Redesigning a nanobody against a glutaredoxin

The starting design is a 124-residue nanobody that rests its three binding loops, CDR1, CDR2 and CDR3, against glutaredoxin from Marinococcus luteus. All structures and binding outcomes here are computed, and none comes from an experiment.

Target sequence: MVTLYTIDGCQDCWHWREMLEKNHISFREKNLFTDKQAVNDLLASIGEVKAPVLLCRKKQIPLSSVLASHC

Starting nanobody: QVKLEESGGGLVQAGGSLRLSCAASERLPDRYALAWFRQAPGAEREFVAVILLGSGATYYADSVKGRFTISRDNAKVTVYLQMNNLKREDTAVYFCAVTSRFFSVSKEEEYRYWGQGTQVTVSS

Predicted structure:
């Protein structure tokens, strides 16, 4: 399961979401401002708080890898 | 326009504590991140701590983790930085700043509105 980490008003977040949807990738979305666990996920995985980020099984993965179905 | 005012700085002995306050001119929206940065003499400004006001999530620089705690009041008008076990290396001007947007929350260039700073001096 791929998880997309976002904030509101983020153009790159919108673009990544659209690319995932266009390519029929199943994913969960967590917003950093409304879900406290989202920040904890990022700190545990990559040690910093950024958006957008994709995690696959708690590891950061590039959008290109997700679109190529490497998750 | 959001105006920010820091207070609570001063002179303290190593091992001591101070609490900084960042008062906003109006209630801050849930979509805001409020961070503390600091700048020592002759150094670049560095990230200290941030709170994401909507979720209450917090994140700290490694150098202050376990010693500093960022918090907010329920009205989201004031954010605090509790600084314990202060070291000489913590001597700096401390700034609060807010942003509603970021790629990386710890980068100073992400922050739109800044306070004027409050001096913290830790003596030996």
């Amino acid at each position: 399961m791929v998880t997309l980490y976002t904030i509101d008003g983020c153009q790159d977040c919108w673009h990544w979401r659209e690319m995932l949807e266009k390519n029929h990738i199943s994913f969960r979305e967590k917003n950093l401002f409304t879900d406290k666990q989202a920040v904890n996920d990022l700190l545990a995985s990559i040690g910093e708080v950024k958006a957008p980020v994709l995690l696959c099984r708690k590891k950061q993965i590039p959008l290109s890898s997700v679109l190529a179905s490497h998750c | 326009q959001v105006k920010l005012e820091e207070s609570g700085g001063g002179l303290v002995q190593a091992g001591g504590s101070l609490r900084l306050s960042c008062a906003a001119s109006e209630r801050l929206p849930d979509r805001y991140a409020l961070a503390w940065f600091r700048q020592a003499p002759g150094a670049e400004r560095e990230f200290v701590a941030v709170i994401l006001l909507g979720s209450g999530a917090t994140y700290y620089a490694d150098s202050v983790k376990g010693r500093f705690t960022i918090s907010r009041d329920n009205a989201k008008v004031t954010v605090y930085l509790q600084m314990n076990n202060l070291k000489r290396e913590d001597t700096a001007v401390y700034f609060c700043a807010v942003t509603s947007r970021f790629f990386s929350v710890s980068k100073e260039e992400e922050y739109r509105y800044w306070g004027q700073g409050t001096q913290v001096t830790v003596s030996s």

Numbering is sequential along each chain. In CDR1, R31 forms a salt bridge with target D8. Binder A33, L52, S55 and F102 surround target F33, a loop residue, while A57 and Y59 of CDR2 lie along the target helix bearing K36, V39 and L43. In CDR3, F103 and V105 make backbone hydrogen bonds with target A51 and V49.

The first design combines R31G, Y32F and S104P, and computed binding falls sharply. No reliable pose emerges. Glycine cannot keep the salt bridge to target D8, and proline may distort the CDR3 backbone beside target E48, V49 and K50, but the changes cannot be judged separately.

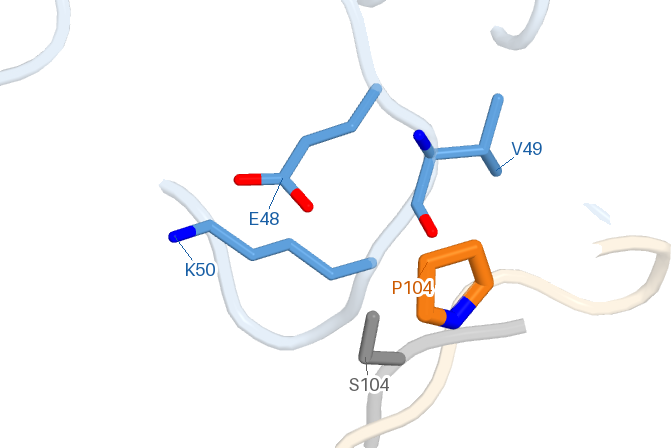
S104P is shown beside target E48, V49 and K50, with the old side chain gray, the new one orange and the target residues blue. Throughout, dashed lines are the polar contacts of just the one model drawn; the discussion ignores those that don't recur across predictions.

Y32N, alone in CDR1, gives a large predicted loss. The tyrosine only grazes target F33, so its contacts do not explain why the pose becomes uncertain. Its ring may help shape the binder's own loop.

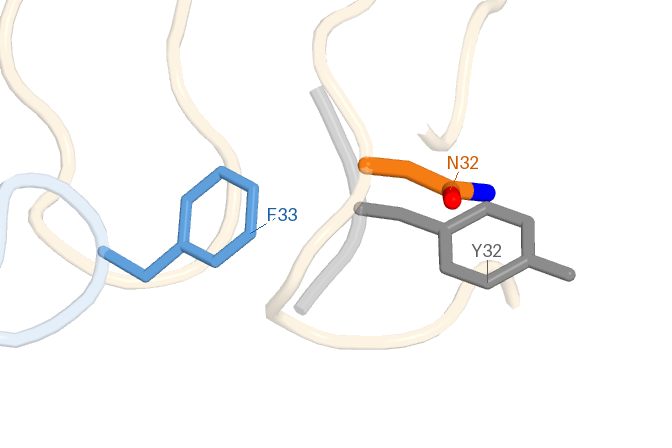
Y32N is shown beside target F33.

With S55T, T58I and F102R, the design scores far below the start and cannot be placed reliably. S55 originally hydrogen-bonds to the backbone of target L32 and F33, where an added methyl group might crowd it, while T58 hardly meets the target. Arginine at 102 brings a charge to the nonpolar patch of target I7, L32 and F33.

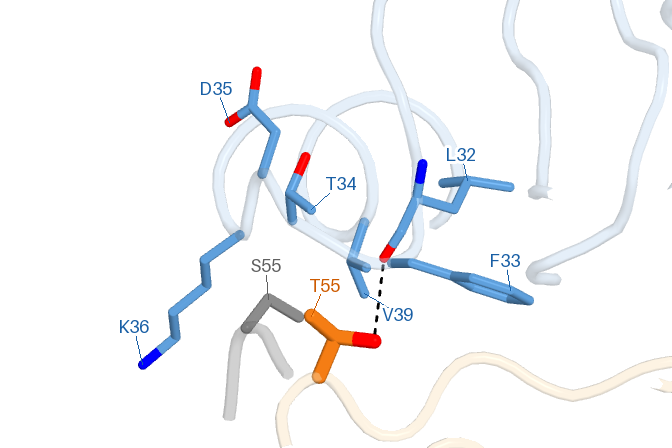
S55T is shown with target L32 through K36 and V39.

G54T, in CDR2, is predicted to weaken binding greatly. The glycine makes only glancing contact with target F33, yet the variant has no dependable pose. The loop may need the small size or backbone freedom of glycine.

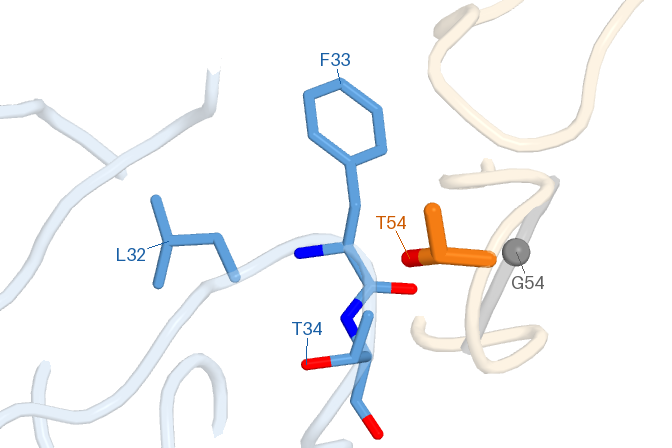
G54T is laid onto the earlier pose beside target L32, F33 and T34.

The design carrying L52K, S55N and A57N is expected to be a much weaker binder, and its placement is unresolved. L52 normally lies against target L32 and F33, and A57 against target K36 and V39. Charged or polar replacements would probably be costly to bury there.

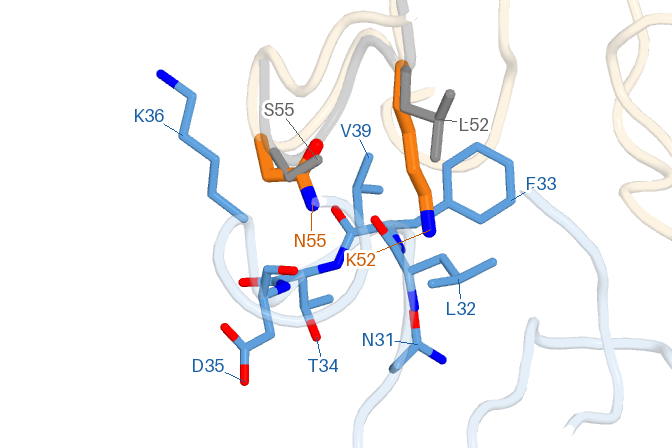
S55N and L52K are laid onto the earlier pose near target N31 through K36 and V39.

L52F, R101V and F102E together send computed binding far down, leaving no clear pose. R101 only skirts target I7 and G9, so the likelier causes are extra bulk at 52 and a carboxylate replacing the ring that covers target I7, L32 and F33.

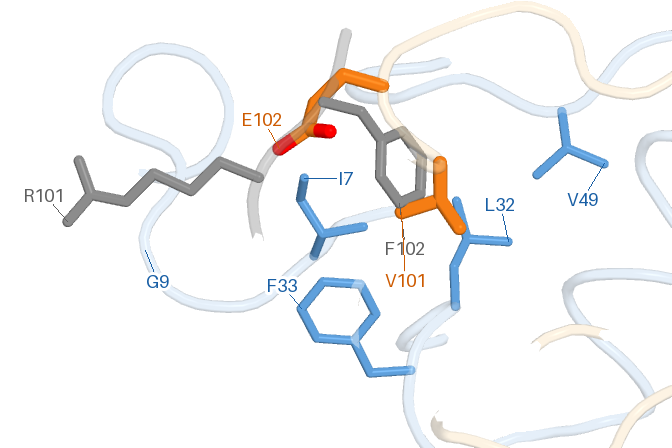
F102E and R101V are shown with target I7, G9, L32, F33 and V49.

Combining S55L, Y59W and F102I brings a large predicted loss, and the new contacts cannot be established. Leucine lacks the hydroxyl that bonds to the backbone of target L32. Tryptophan adds bulk near target L43 and V49, and isoleucine replaces a flat ring beside target F33. Any of these could contribute.

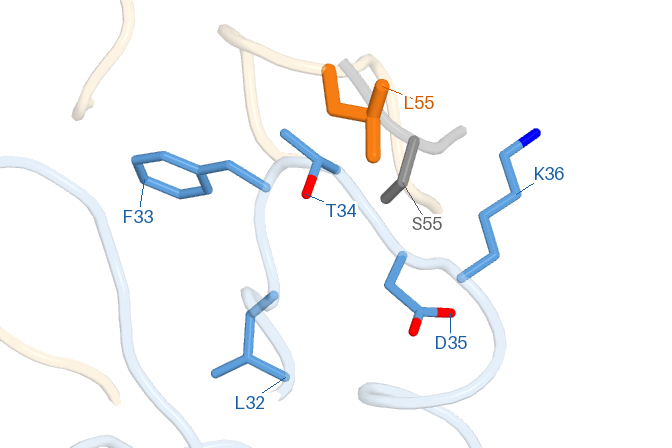
S55L is shown with target L32 through K36.

G54F scores far below the start. A ring near target F33 might seem to offer stacking, but no credible complex results. Since threonine fares similarly, this position probably has little tolerance for a side chain.

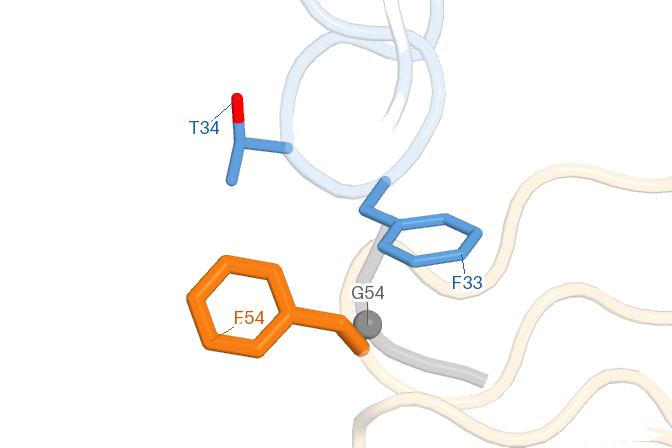
G54F is shown beside target F33 and T34.

R31Y, A57V and F103W are jointly predicted to weaken binding severely, with the pose left in doubt. They remove the charge facing target D8, add branching against target K36 and V39, and enlarge the ring resting on target K50, A51 and P52. Both lost attraction and crowding are plausible.

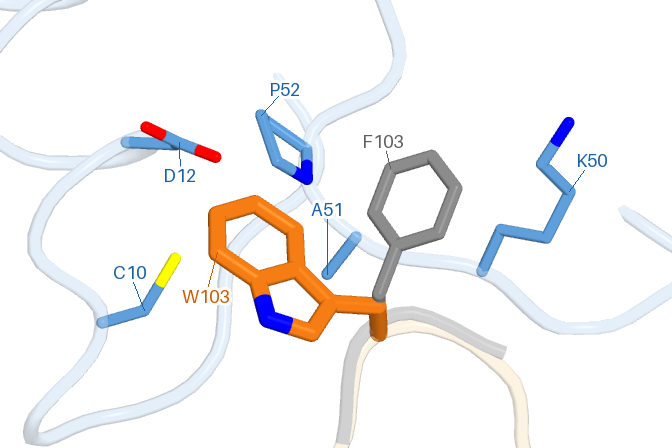
F103W is laid onto the earlier pose near target C10, D12, K50, A51 and P52.

S104T, in CDR3, gives a predicted gain. Serine only brushes target E48, V49 and K50, whereas threonine settles against K50, perhaps because its extra methyl group suits the lysine's hydrocarbon stem. The gain comes although binder S55 loses contact with target K36, and binder F103 with target P52. This becomes the best design so far, and S104T is carried forward.

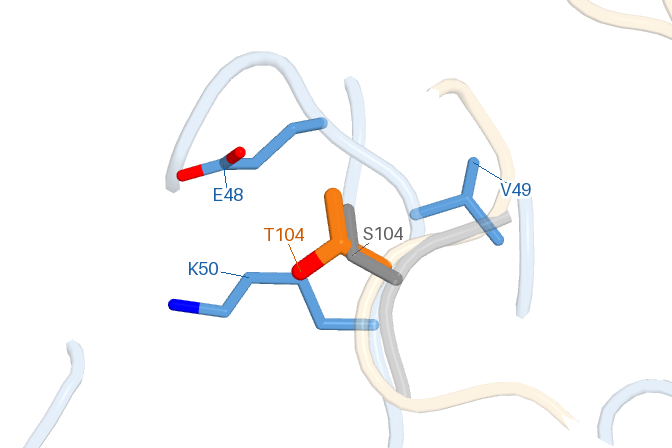
S104T is shown with target E48, V49 and K50.

Adding R31Q, G56D and Y59H makes computed binding go up substantially. In the S104T design, R31 no longer bridges to target D8 and merely grazes target F33, whereas Q31 lies against D8 and hydrogen-bonds to it. H59 keeps the contacts with target L43 and V49 but gives up the tyrosine's bond to the backbone of target G47. D56, like the glycine before it, scarcely reaches target K36, though their opposite charges may attract. No single change can be credited, and all three join the best design so far.

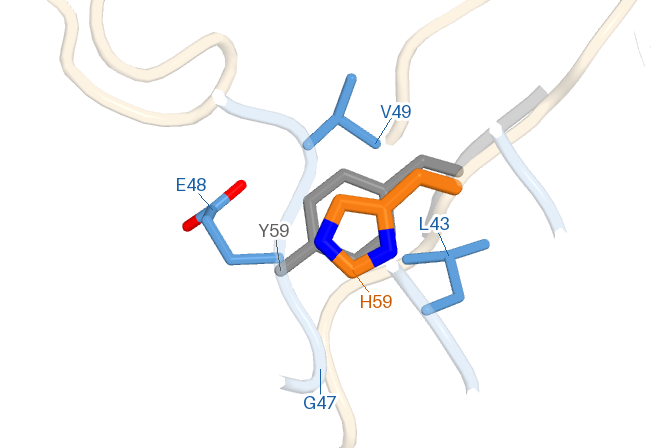
Y59H is shown with target L43, G47, E48 and V49.

On this new background, F103L is expected to make a weaker binder. The backbone bond to target A51 survives, but over in CDR1, Q31 loses its hydrogen bond to target D8. The ring may therefore help set how the whole nanobody sits.

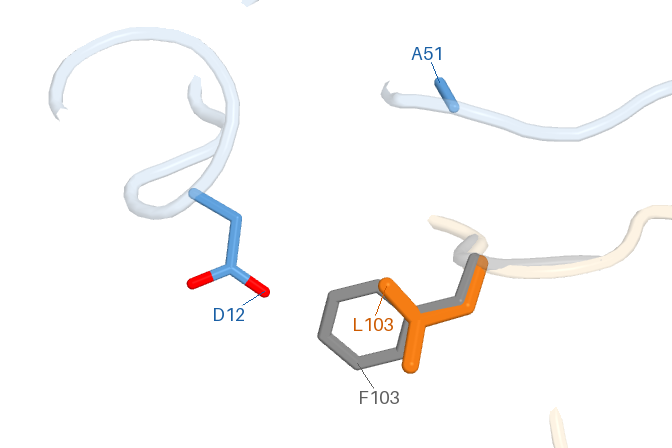
F103L is shown with target D12 and A51.

L52W, S55L and T58S score far below the best design so far and yield no trustworthy pose. T58 is peripheral, near target V39 and L43. The other two changes put larger side chains against target L32 and F33 and remove the serine hydroxyl, which may spoil a close fit.

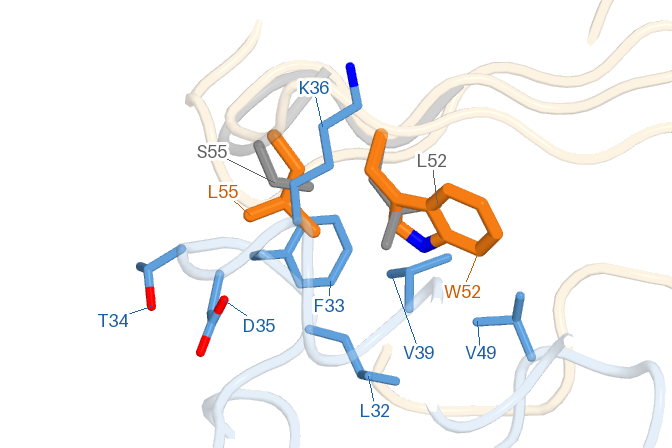
S55L and L52W are laid onto the earlier pose near target L32 through K36, V39 and V49.

A large predicted loss follows from F102Y, F103A and T104S, and the binder's position becomes uncertain. Tyrosine adds a hydroxyl to a ring that now touches target I7, L32, F33, V49 and K50. Alanine removes the neighboring ring, and serine gives up the methyl group beside target E48 and K50. Together they probably loosen CDR3.

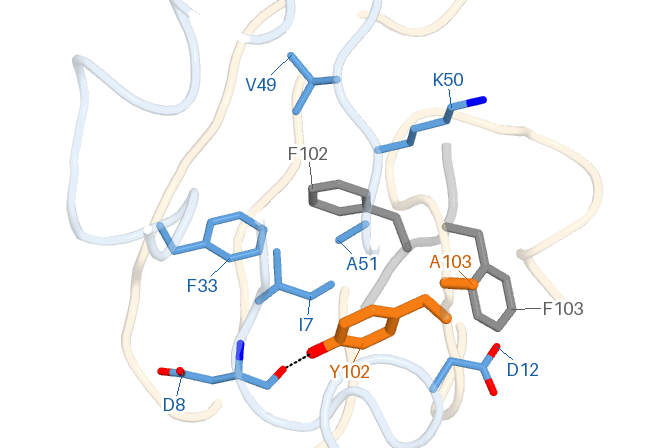
F102Y and F103A are shown with target I7, D8, D12, F33, V49, K50 and A51.

With L52F, F102M and F103Y, computed binding drops steeply and no pose is well supported. The replacements remain largely hydrophobic, which suggests that shape matters as well, whether around target L32 and F33 or beside target A51.

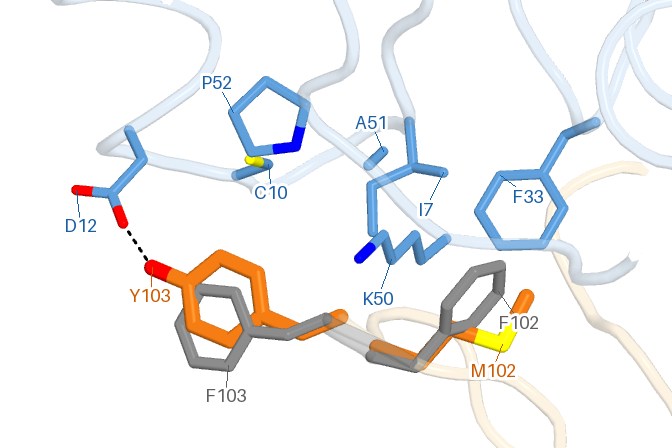
F103Y and F102M are shown with target I7, C10, D12, F33, K50, A51 and P52.

A57V by itself is predicted to weaken binding greatly. Alanine fits against target K36 and V39, while the valine variant cannot be placed with confidence. There seems to be little room against this helix, consistent with the earlier losses in designs containing A57V or A57N.

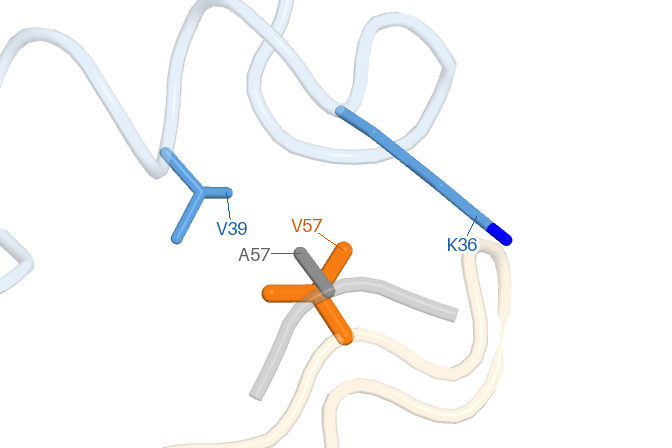
A57V is shown with target K36 and V39.

The best design overall carries R31Q, G56D, Y59H and S104T, and is expected to be a much stronger binder than the start. Its interface is modelled with confidence. It also includes binder R101 against target G9 and a hydrogen bond from binder S106 to target E48.

Final nanobody: QVKLEESGGGLVQAGGSLRLSCAASERLPDQYALAWFRQAPGAEREFVAVILLGSDATHYADSVKGRFTISRDNAKVTVYLQMNNLKREDTAVYFCAVTSRFFTVSKEEEYRYWGQGTQVTVSS

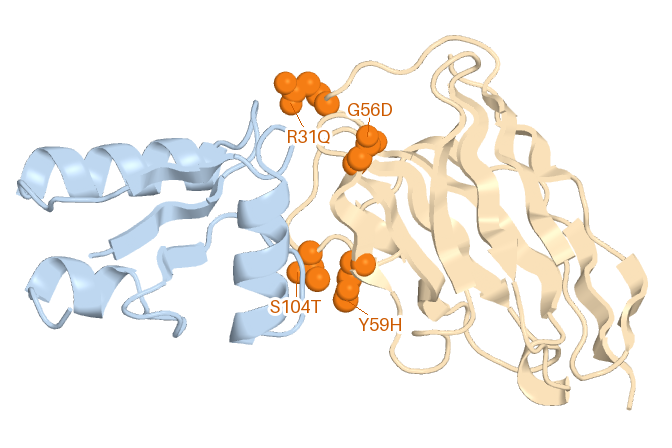
The final complex shows the target in pale blue and the binder in pale orange, with the changed side chains as orange spheres.

Against this target, the predictions favor a closely fitted nonpolar cluster around target L32 and F33, supplied by binder A33, L52 and F102. They favor small residues in CDR2: glycine at 54, serine at 55 to bond with the target backbone, and alanine at 57 against the helix. In CDR3, they favor backbone pairing through F103 and V105, with phenylalanine preferred to leucine at 103 and threonine to serine at 104. Glutamine at 31 facing target D8, aspartate at 56 and histidine at 59 against target L43 and V49 are favored as a set.

The clearest things to avoid are added bulk at binder positions 54 and 57 and loss of the rings at 32 and 103. Replacing L52, S55 or F102 also accompanies large predicted losses every time, although that evidence comes only from combined changes.